A glutamate, set on a helix alongside an alanine and a cysteine, marked the binding site on the target, a bacterial RidA family protein. Nearby loops added hydrophobic side chains and accessible backbone groups, and an 81-residue minibinder lay across this surface. All structures and binding outcomes described here were computed, not measured.

Target sequence: MSRIRRAISPLVAEPPEQLWSNCLVAGGFAYITGQTAGEYILDPEASGQTGRDDQNEEYRQAKIAFQKIEALICAAGGTMADVVKLTVYVTDMKRRQGIWAARREFFSGDFPCVTLFEVSALASPEFVVEIDAIAYVGS

Starting binder sequence: MKSKEELIKEGKELIKGIEKPKGRKAMIKFIEKNIDQLPDKKRERVEGLLMEARALVENGSKDANKYKAIFLIILKIVKSQ

Structure prediction before any mutation:
């Protein structure tokens, strides 16, 4: 009884050569790979990002990460209200408030559980935040 | 002012036409007409997605899957608590 399916959003680029999946669904849960500000198909400048004008780079990158997570959850059949856990990785803990500002734009009511870590580096030096998520999307 | 249920039903019907430019514009106009009745947080998120869809139209994108993905996210935001 196989029971893992991939969810793919046309708004989030899939990795070349399938070295990982952006989203897998198993047991009613969607597991979402850590998302960064890289390769978001929608043009952020063309979108006219209408949230708060926060010049904090952490806010900008976190907003993109949450937009990618939302697109993947939608492809999995859920909404952001279905997120039960976030894990947030930052390169500078002192700048975490920008990430919380972005988070407020995507969640209401009971916010997801969260773990926050400071790390020495992310996959590319320009990234200052990476966010993964687990959502309950089952019936 | 339309109910949440009426918005979702009408929006789902409009999505059936997004393969054609006229259908994409009809969906954009439908969202524009109703966006101000949304609570502030929902309205802000929907505005961002609407601007993305408008940018795709202005850039001549023919990728119906991108329009559909944007519009489905919008409808899920509208439907959410």
């Amino acid at each position: 009884m196989s029971r893992i399916r991939r969810a793919i959003s046309p708004l989030v680029a899939e990795p070349p050569e399938q070295l990982w999946s952006n989203c897998l669904v198993a047991g009613g849960f969607a597991y979402i790979t850590g998302q960064t500000a890289g390769e978001y198909i929608l043009d952020p400048e063309a979108s006219g990002q209408t949230g708060r004008d926060d010049q904090n780079e952490e806010y900008r990158q976190a907003k993109i990460a949450f937009q990618k997570i939302e697109a993947l959850i939608c492809a999995a059949g859920g909404t952001m209200a279905d997120v039960v856990k976030l894990t947030v990785y930052v390169t500078d803990m002192k700048r975490r408030q920008g990430i919380w500002a972005a988070r407020r734009e995507f969640f209401s009511g009971d916010f997801p559980c969260v773990t926050l870590f400071e790390v020495s580096a992310l996959a590319s030096p320009e990234f200052v935040v990476e966010i993964d998520a687990i959502a309950y999307v089952g019936s | 002012m339309k109910s949440k249920e009426e918005l979702i039903k009408e929006g789902k019907e409009l999505i059936k036409g997004i393969e054609k430019p006229k259908g994409r514009k009809a969906m954009i106009k439908f969202i524009e007409k109703n966006i101000d009745q949304l609570p502030d947080k929902k309205r802000e998120r929907v505005e961002g997605l609407l601007m993305e869809a408008r940018a795709l139209v202005e850039n001549g994108s023919k990728d119906a899957n991108k329009y559909k993905a944007i519009f489905l996210i919008i409808l899920k935001i509208v439907k959410s608590q």

The binder engaged the site through its third and fourth helices. From helix 3, Arg45 formed a salt bridge with that glutamate, the target's Glu70, while Lys41 hydrogen-bonded to the backbone of the target's Arg104 and Phe107. Helix 4 ran from the target's Pro10 and Leu11 to its Cys74 and Thr79. Each round made mutations in the best binder so far, called the template, and compared the result with it.

The first round combined G48F and I73L. Gly48, in helix 3, had no steady contact with the target, whereas Ile73, in helix 4, packed against the target's Glu70, Ala71 and Cys74. Predicted affinity fell sharply, and the variant could not be placed on the target with confidence. Without a dependable structure, the loss could not be traced to either side chain, and the starting design remained the template.

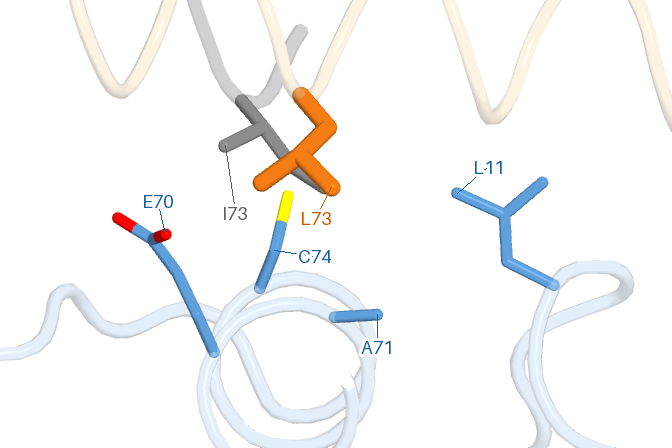
I73L beside the target's Leu11, Glu70, Ala71 and Cys74, with the old side chain in gray, the new one in orange and target residues in blue. The close-ups each come from a single predicted structure, whose polar contacts are dashed; some don't hold up in repeat predictions, and the text doesn't count them.

Round 2 tested E47P and L72E. The binder's Glu47 made no lasting contact, and its Leu72 only grazed the target's Cys74. The pair was predicted to be neutral and was not kept. Both positions stayed peripheral, but the binder shifted: its Glu52 gained a hydrogen bond to the target's Gln67, while Lys41 lost its backbone hydrogen bonds and Lys76 left the target's Thr79. These changes may have offset each other.

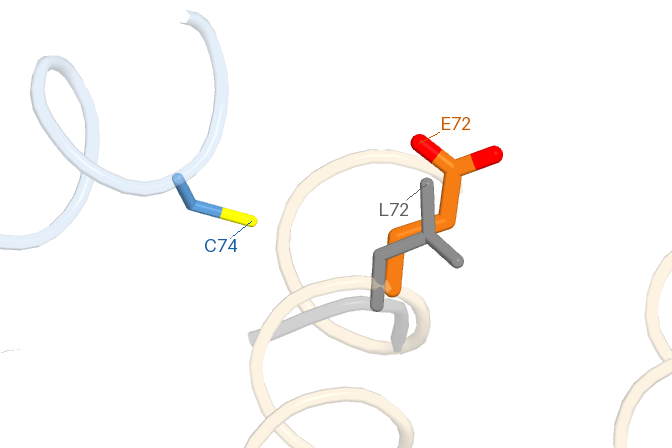
L72E near the target's Cys74.

Next came E52A and I73E. Glu52, in helix 3, rested on the target's Leu42, and Ile73 covered the helical patch around the target's Ala71. This variant was expected to be a much weaker binder, and no reliable binding mode emerged. A carboxylate at position 73 would face nonpolar groups and the like-charged target Glu70, a plausible though unisolated cause.

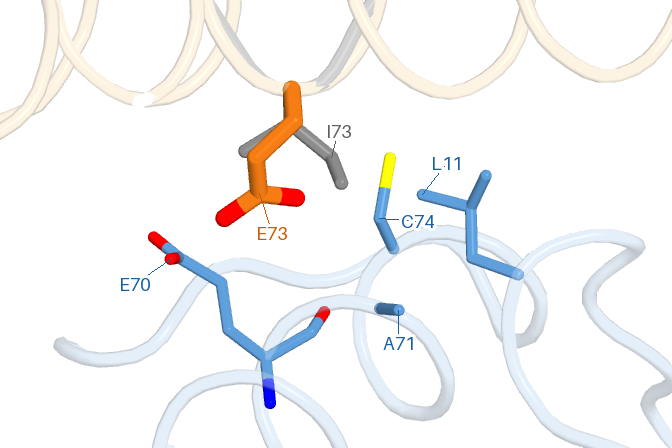
I73E, laid onto the template's pose, with the target's Leu11, Glu70, Ala71 and Cys74.

In round 4, E52A was paired with N65D, which replaced a helix 4 asparagine lying against the target's Pro10. The variant outperformed the template in silico and took its place. Ala52 still packed on the target's Leu42 and Asp65 on Pro10, so the contacts did not explain the gain. Alanine may suit a hydrophobic neighbor better than glutamate does, but the two mutations shared the credit. The result also pointed to I73E as the likelier problem in round 3.

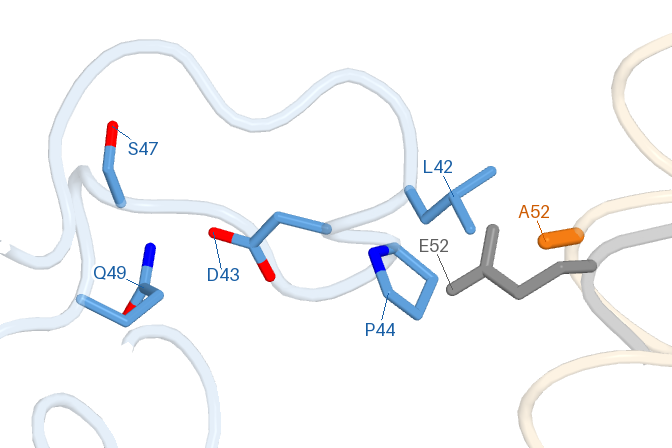
E52A beside the target's Leu42, Asp43, Pro44, Ser47 and Gln49.

Round 5 introduced K66S and A69I in helix 4. Lys66 lay along the target's Pro10, Leu11 and Ile41, and Ala69 sat against Pro10 and Leu11. The mutations were predicted to impair binding severely, leaving the binder's position uncertain. Serine lacks the long aliphatic stem with which lysine can cover hydrophobic residues, and isoleucine may have been too bulky for the space that alanine filled.

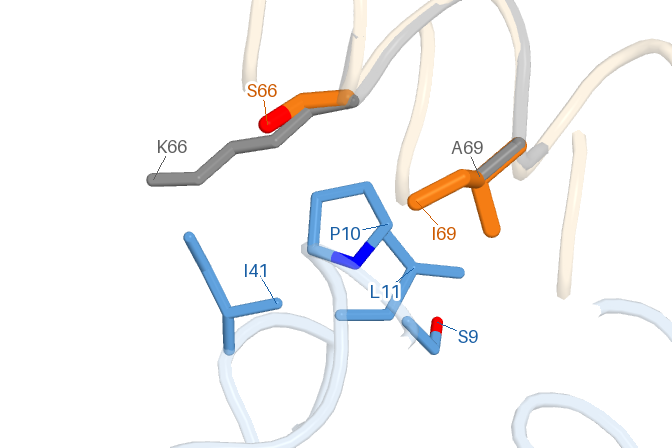
A69I and K66S, laid onto the template's pose, with the target's Ser9, Pro10, Leu11 and Ile41.

K66E and I73K followed, reversing the charge beside the target's Leu11 and adding one where Ile73 met the target's Glu70, Ala71 and Cys74. Predicted affinity dropped steeply, with no trustworthy model of the complex. Although a lysine might in principle pair with Glu70, charges of both signs at position 73 had now accompanied large losses, suggesting a need for nonpolar packing there. Glu66 could also have contributed.

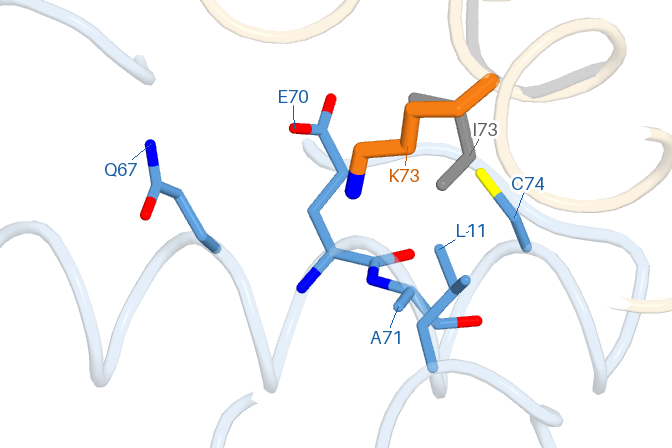
I73K, laid onto the template's pose, with the target's Leu11, Gln67, Glu70, Ala71 and Cys74.

Round 7 applied D65N and K66Y, restoring the original asparagine next to the target's Pro10 and exchanging the lysine that lay over Pro10, Leu11 and Ile41. The variant underperformed badly in silico and had no well-defined placement. Asn65 had been compatible with the starting complex, so suspicion fell mainly on the tyrosine, whose rigid ring may not fit where a flexible chain did.

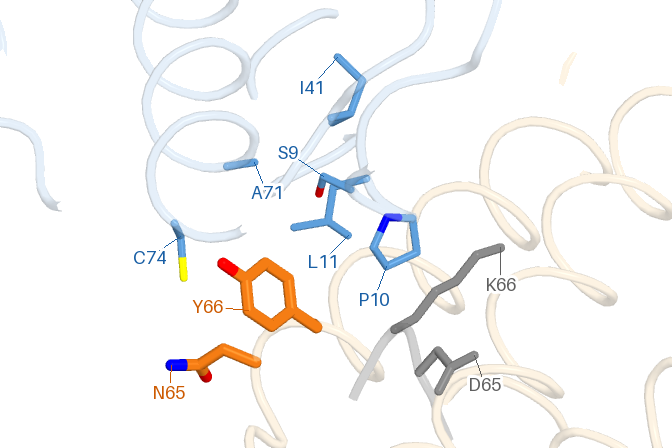
K66Y and D65N with the target's Ser9, Pro10, Leu11 and Ile41.

In round 8, A52S altered the binder's contact with the target's Leu42, and I73L again replaced the isoleucine facing the target's Glu70, Ala71 and Cys74. The combination was predicted to be deleterious, and its binding mode was unresolved. Serine is more polar than alanine and less favorable in a helix, which may have mattered, but its effect could not be separated from that of the leucine.

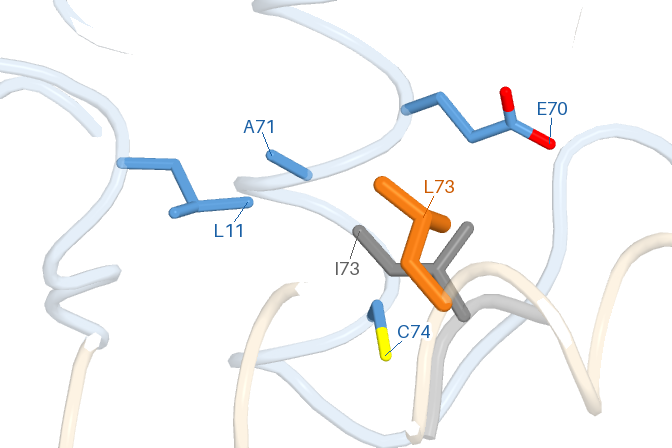
I73L with the target's Leu11, Glu70, Ala71 and Cys74.

Round 9 made L72K and K76S in helix 4. Leu72 had no steady target contact in this template, while Lys76 packed against the target's Cys74 and Thr79. Predicted affinity rose, and the variant became the template. Lys72 only brushed Cys74, and Ser76 lightly touched the target's Gly78 and Thr79. Elsewhere, the binder's Leu49 gained packing on the target's Leu42 and its Ile77 on Glu70, while Lys41 lost packing on Glu105. A shorter residue at position 76 may have let the helices settle closer, though neither mutation was tested alone.

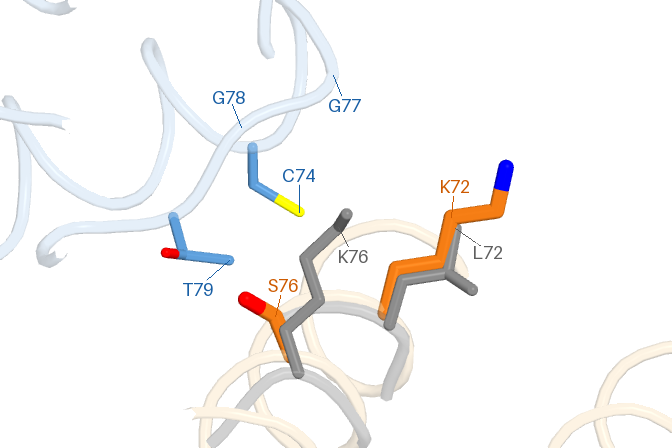
K76S and L72K near the target's Cys74, Gly77, Gly78 and Thr79.

R45N and I73Y were tried next. Arg45 paired with the target's Glu70 and packed on Phe106, and Ile73 met Glu70, Ala71 and Cys74. The result was expected to be a far weaker binder, and it could not be positioned reliably. Asparagine is too short and lacks the charge to reproduce the salt bridge, while tyrosine may have crowded the target helix.

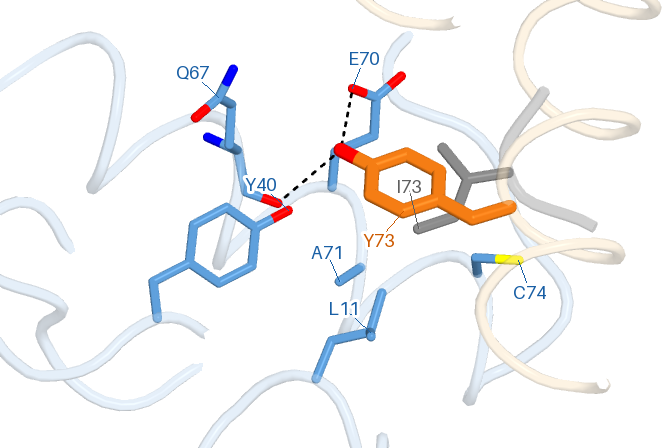
I73Y with the target's Leu11, Tyr40, Gln67, Glu70, Ala71 and Cys74.

Round 11 brought R45K and L49F into helix 3, where Arg45 reached the target's Glu70 and Phe106 and Leu49 rested on its Leu42. The pair was predicted to be strongly deleterious, with no convincing complex. Lysine keeps the charge but lacks arginine's flat guanidinium group, which can both bond to a carboxylate and lie against a ring. The added bulk of Phe49 was an equally possible cause.

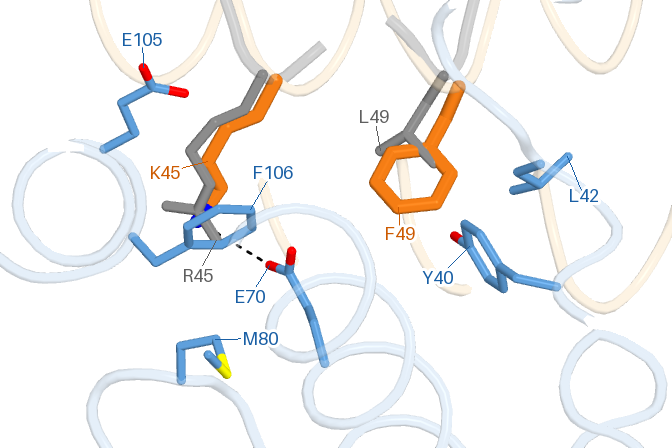
R45K and L49F with the target's Tyr40, Leu42, Glu70, Met80, Glu105 and Phe106.

Round 12 combined K41F and A52I. Lys41 donated a hydrogen bond to the backbone of the target's Arg104, and Ala52 packed on Leu42. This design underperformed the template in silico. Ile52 still touched Leu42, but Phe41 made no steady contact. A phenyl ring cannot donate such a hydrogen bond, so the missing anchor was a likely contributor.

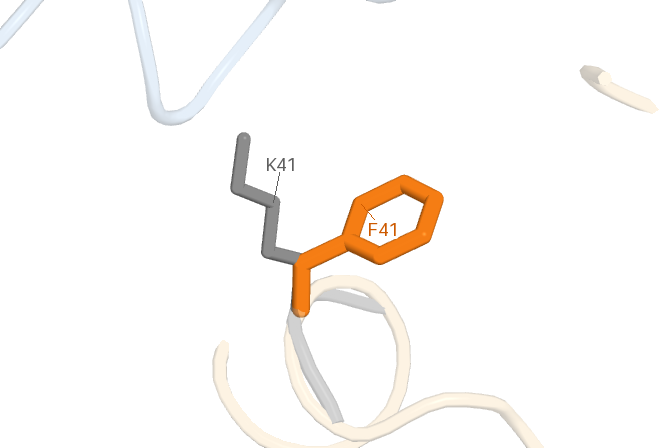
K41F, with the old binder laid onto the new pose and no target residue close enough to be drawn.

In round 13, K41E replaced the same lysine at the target's Arg104 backbone, and I77A shortened a helix 4 residue that packed on the target's Glu70. Predicted affinity fell a long way. Glu41 only skimmed Arg104 and Glu105, Ala77 hardly reached Glu70, and the binder's Leu49 lost its hold on Leu42. A carboxylate is a poor partner for backbone carbonyls and may be repelled by Glu105, and the reduced packing probably added to the cost.

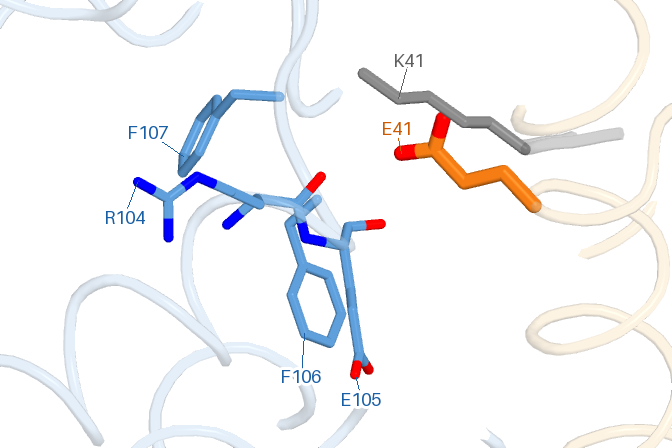
K41E with the target's Arg104, Glu105, Phe106 and Phe107.

Round 14 returned to G48F and I73L, now on a template carrying E52A, N65D, L72K and K76S. Gly48 still had no steady contact, and Ile73 still met the target's Glu70, Ala71 and Cys74. The mutations were predicted to improve binding greatly and were carried forward. Leu73 kept the isoleucine's partners, while Phe48 packed against the target's Tyr40, Ile41, Leu42, Gln49 and Gln67. The binder's Ala52 gained contact with the target's Ile41 and its Ser80 with Thr79, although Leu49 left Leu42 and Lys66 left Ile41.

The ring appeared to fill a hollow that glycine had left empty, making it the likelier source of the gain. Since the same pair had fared poorly in round 1, its value depended on the surrounding sequence. Trimming Glu52, one helical turn from position 48, may have made room.

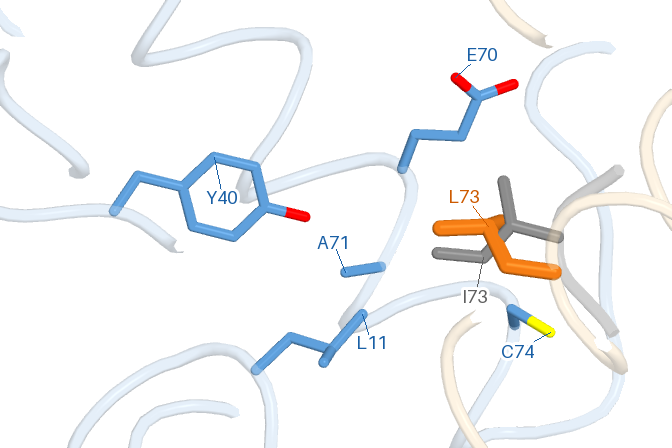
I73L with the target's Leu11, Tyr40, Glu70, Ala71 and Cys74.

F48L and D65E then changed the ring nestled against the target's Tyr40 to Leu42 stretch and the aspartate on its Pro10. The variant was expected to be a considerably weaker binder. Leu48 retained only Leu42, and Glu65 scarcely met Pro10. The binder's Leu49 and Lys66 regained their earlier packing, but Ala52 lost its contacts and Lys41 its hydrogen bond to the target's Phe107. Leucine seemed too small to replace the ring, though Glu65 may have shared the blame.

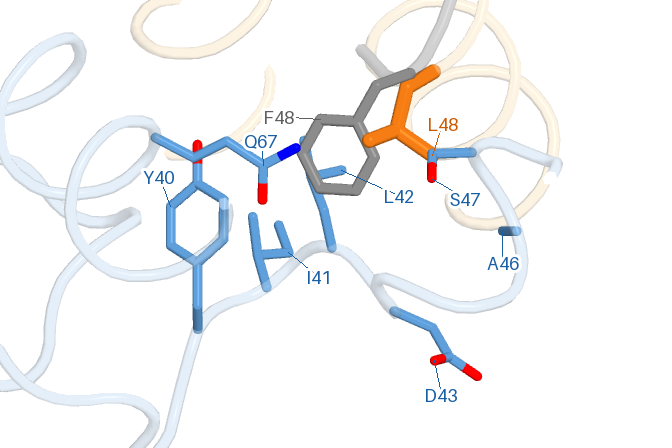
F48L with the target's Tyr40, Ile41, Leu42, Asp43, Ala46, Ser47 and Gln67.

Round 16 placed L49P and A52P in helix 3. Leu49 lightly touched the target's Ile41, and Ala52 packed on Ile41 and Leu42. Predicted affinity fell. The binder shifted, turning both prolines and Phe48 toward the target's Leu11. Its Glu44 gained a salt bridge with the target's Lys63, but Phe48 lost Leu42, Asp65 lost Pro10, and Lys41 traded its Phe107 hydrogen bond for packing on Glu105. Prolines interrupt helical hydrogen bonding and probably distorted this face.

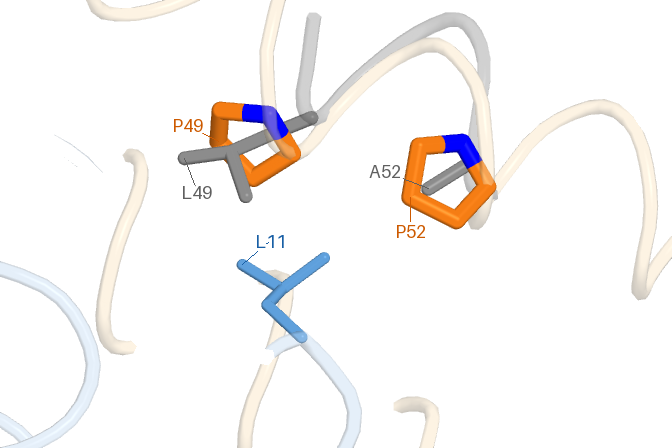
A52P and L49P near the target's Leu11, with the old binder laid onto the new pose.

Round 17 tested R45L and I70L. Arg45 engaged the target's Glu70 and Phe106, while the binder's Ile70 packed on the target's Leu11 and Ile41. The pair was predicted to impair binding heavily, and no dependable arrangement was found. Leucine cannot form the salt bridge, and every replacement of Arg45 had accompanied a large loss, though always alongside a second mutation.

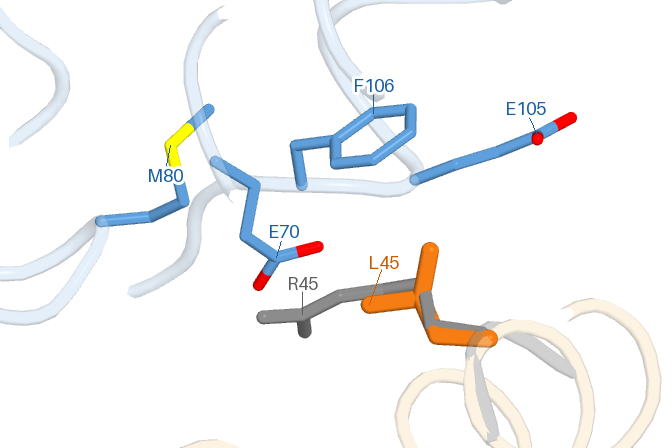
R45L, laid onto the template's pose, with the target's Glu70, Met80, Glu105 and Phe106.

The best design was the round 14 template, carrying G48F, E52A, N65D, L72K, I73L and K76S. It far outperformed the starting binder in silico, and its interface was modelled with confidence.

Final binder sequence: MKSKEELIKEGKELIKGIEKPKGRKAMIKFIEKNIDQLPDKKRERVEFLLMAARALVENGSKDADKYKAIFKLILSIVKSQ

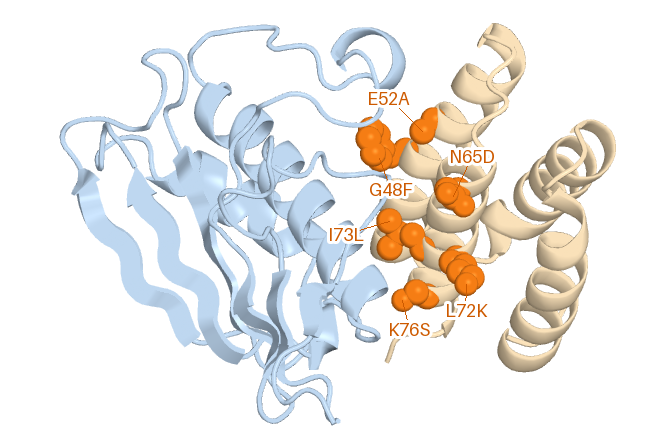
The final complex, with the target in pale blue, the binder in pale orange and side chains that differ from the start as orange spheres.

On helix 3, the predictions favored an aromatic ring at binder position 48 against the target's Tyr40, Ile41 and Leu42, with a small alanine at 52. They also favored keeping Arg45 for the target's Glu70 and Phe106, and Lys41 for the backbone of Arg104 and Phe107. The binder's Glu44 remained near the like-charged target Glu105, an untested opportunity.

On helix 4, the preferred design covered the target's Pro10 and Leu11 with Asp65, Lys66, Ala69 and Ile70. It met the target's Glu70, Ala71 and Cys74 with a medium aliphatic residue at 73, supported by Ile77, and had lysine at 72 and a short serine at 76 along the edge. Variants with charge or tyrosine at 73, replacements at 41, 45 or 66, extra bulk at 69, or prolines at 49 and 52 all had lower predicted affinity. Because mutations came in pairs, these were tendencies rather than isolated effects, and a pair disfavored on one template could be favored on another.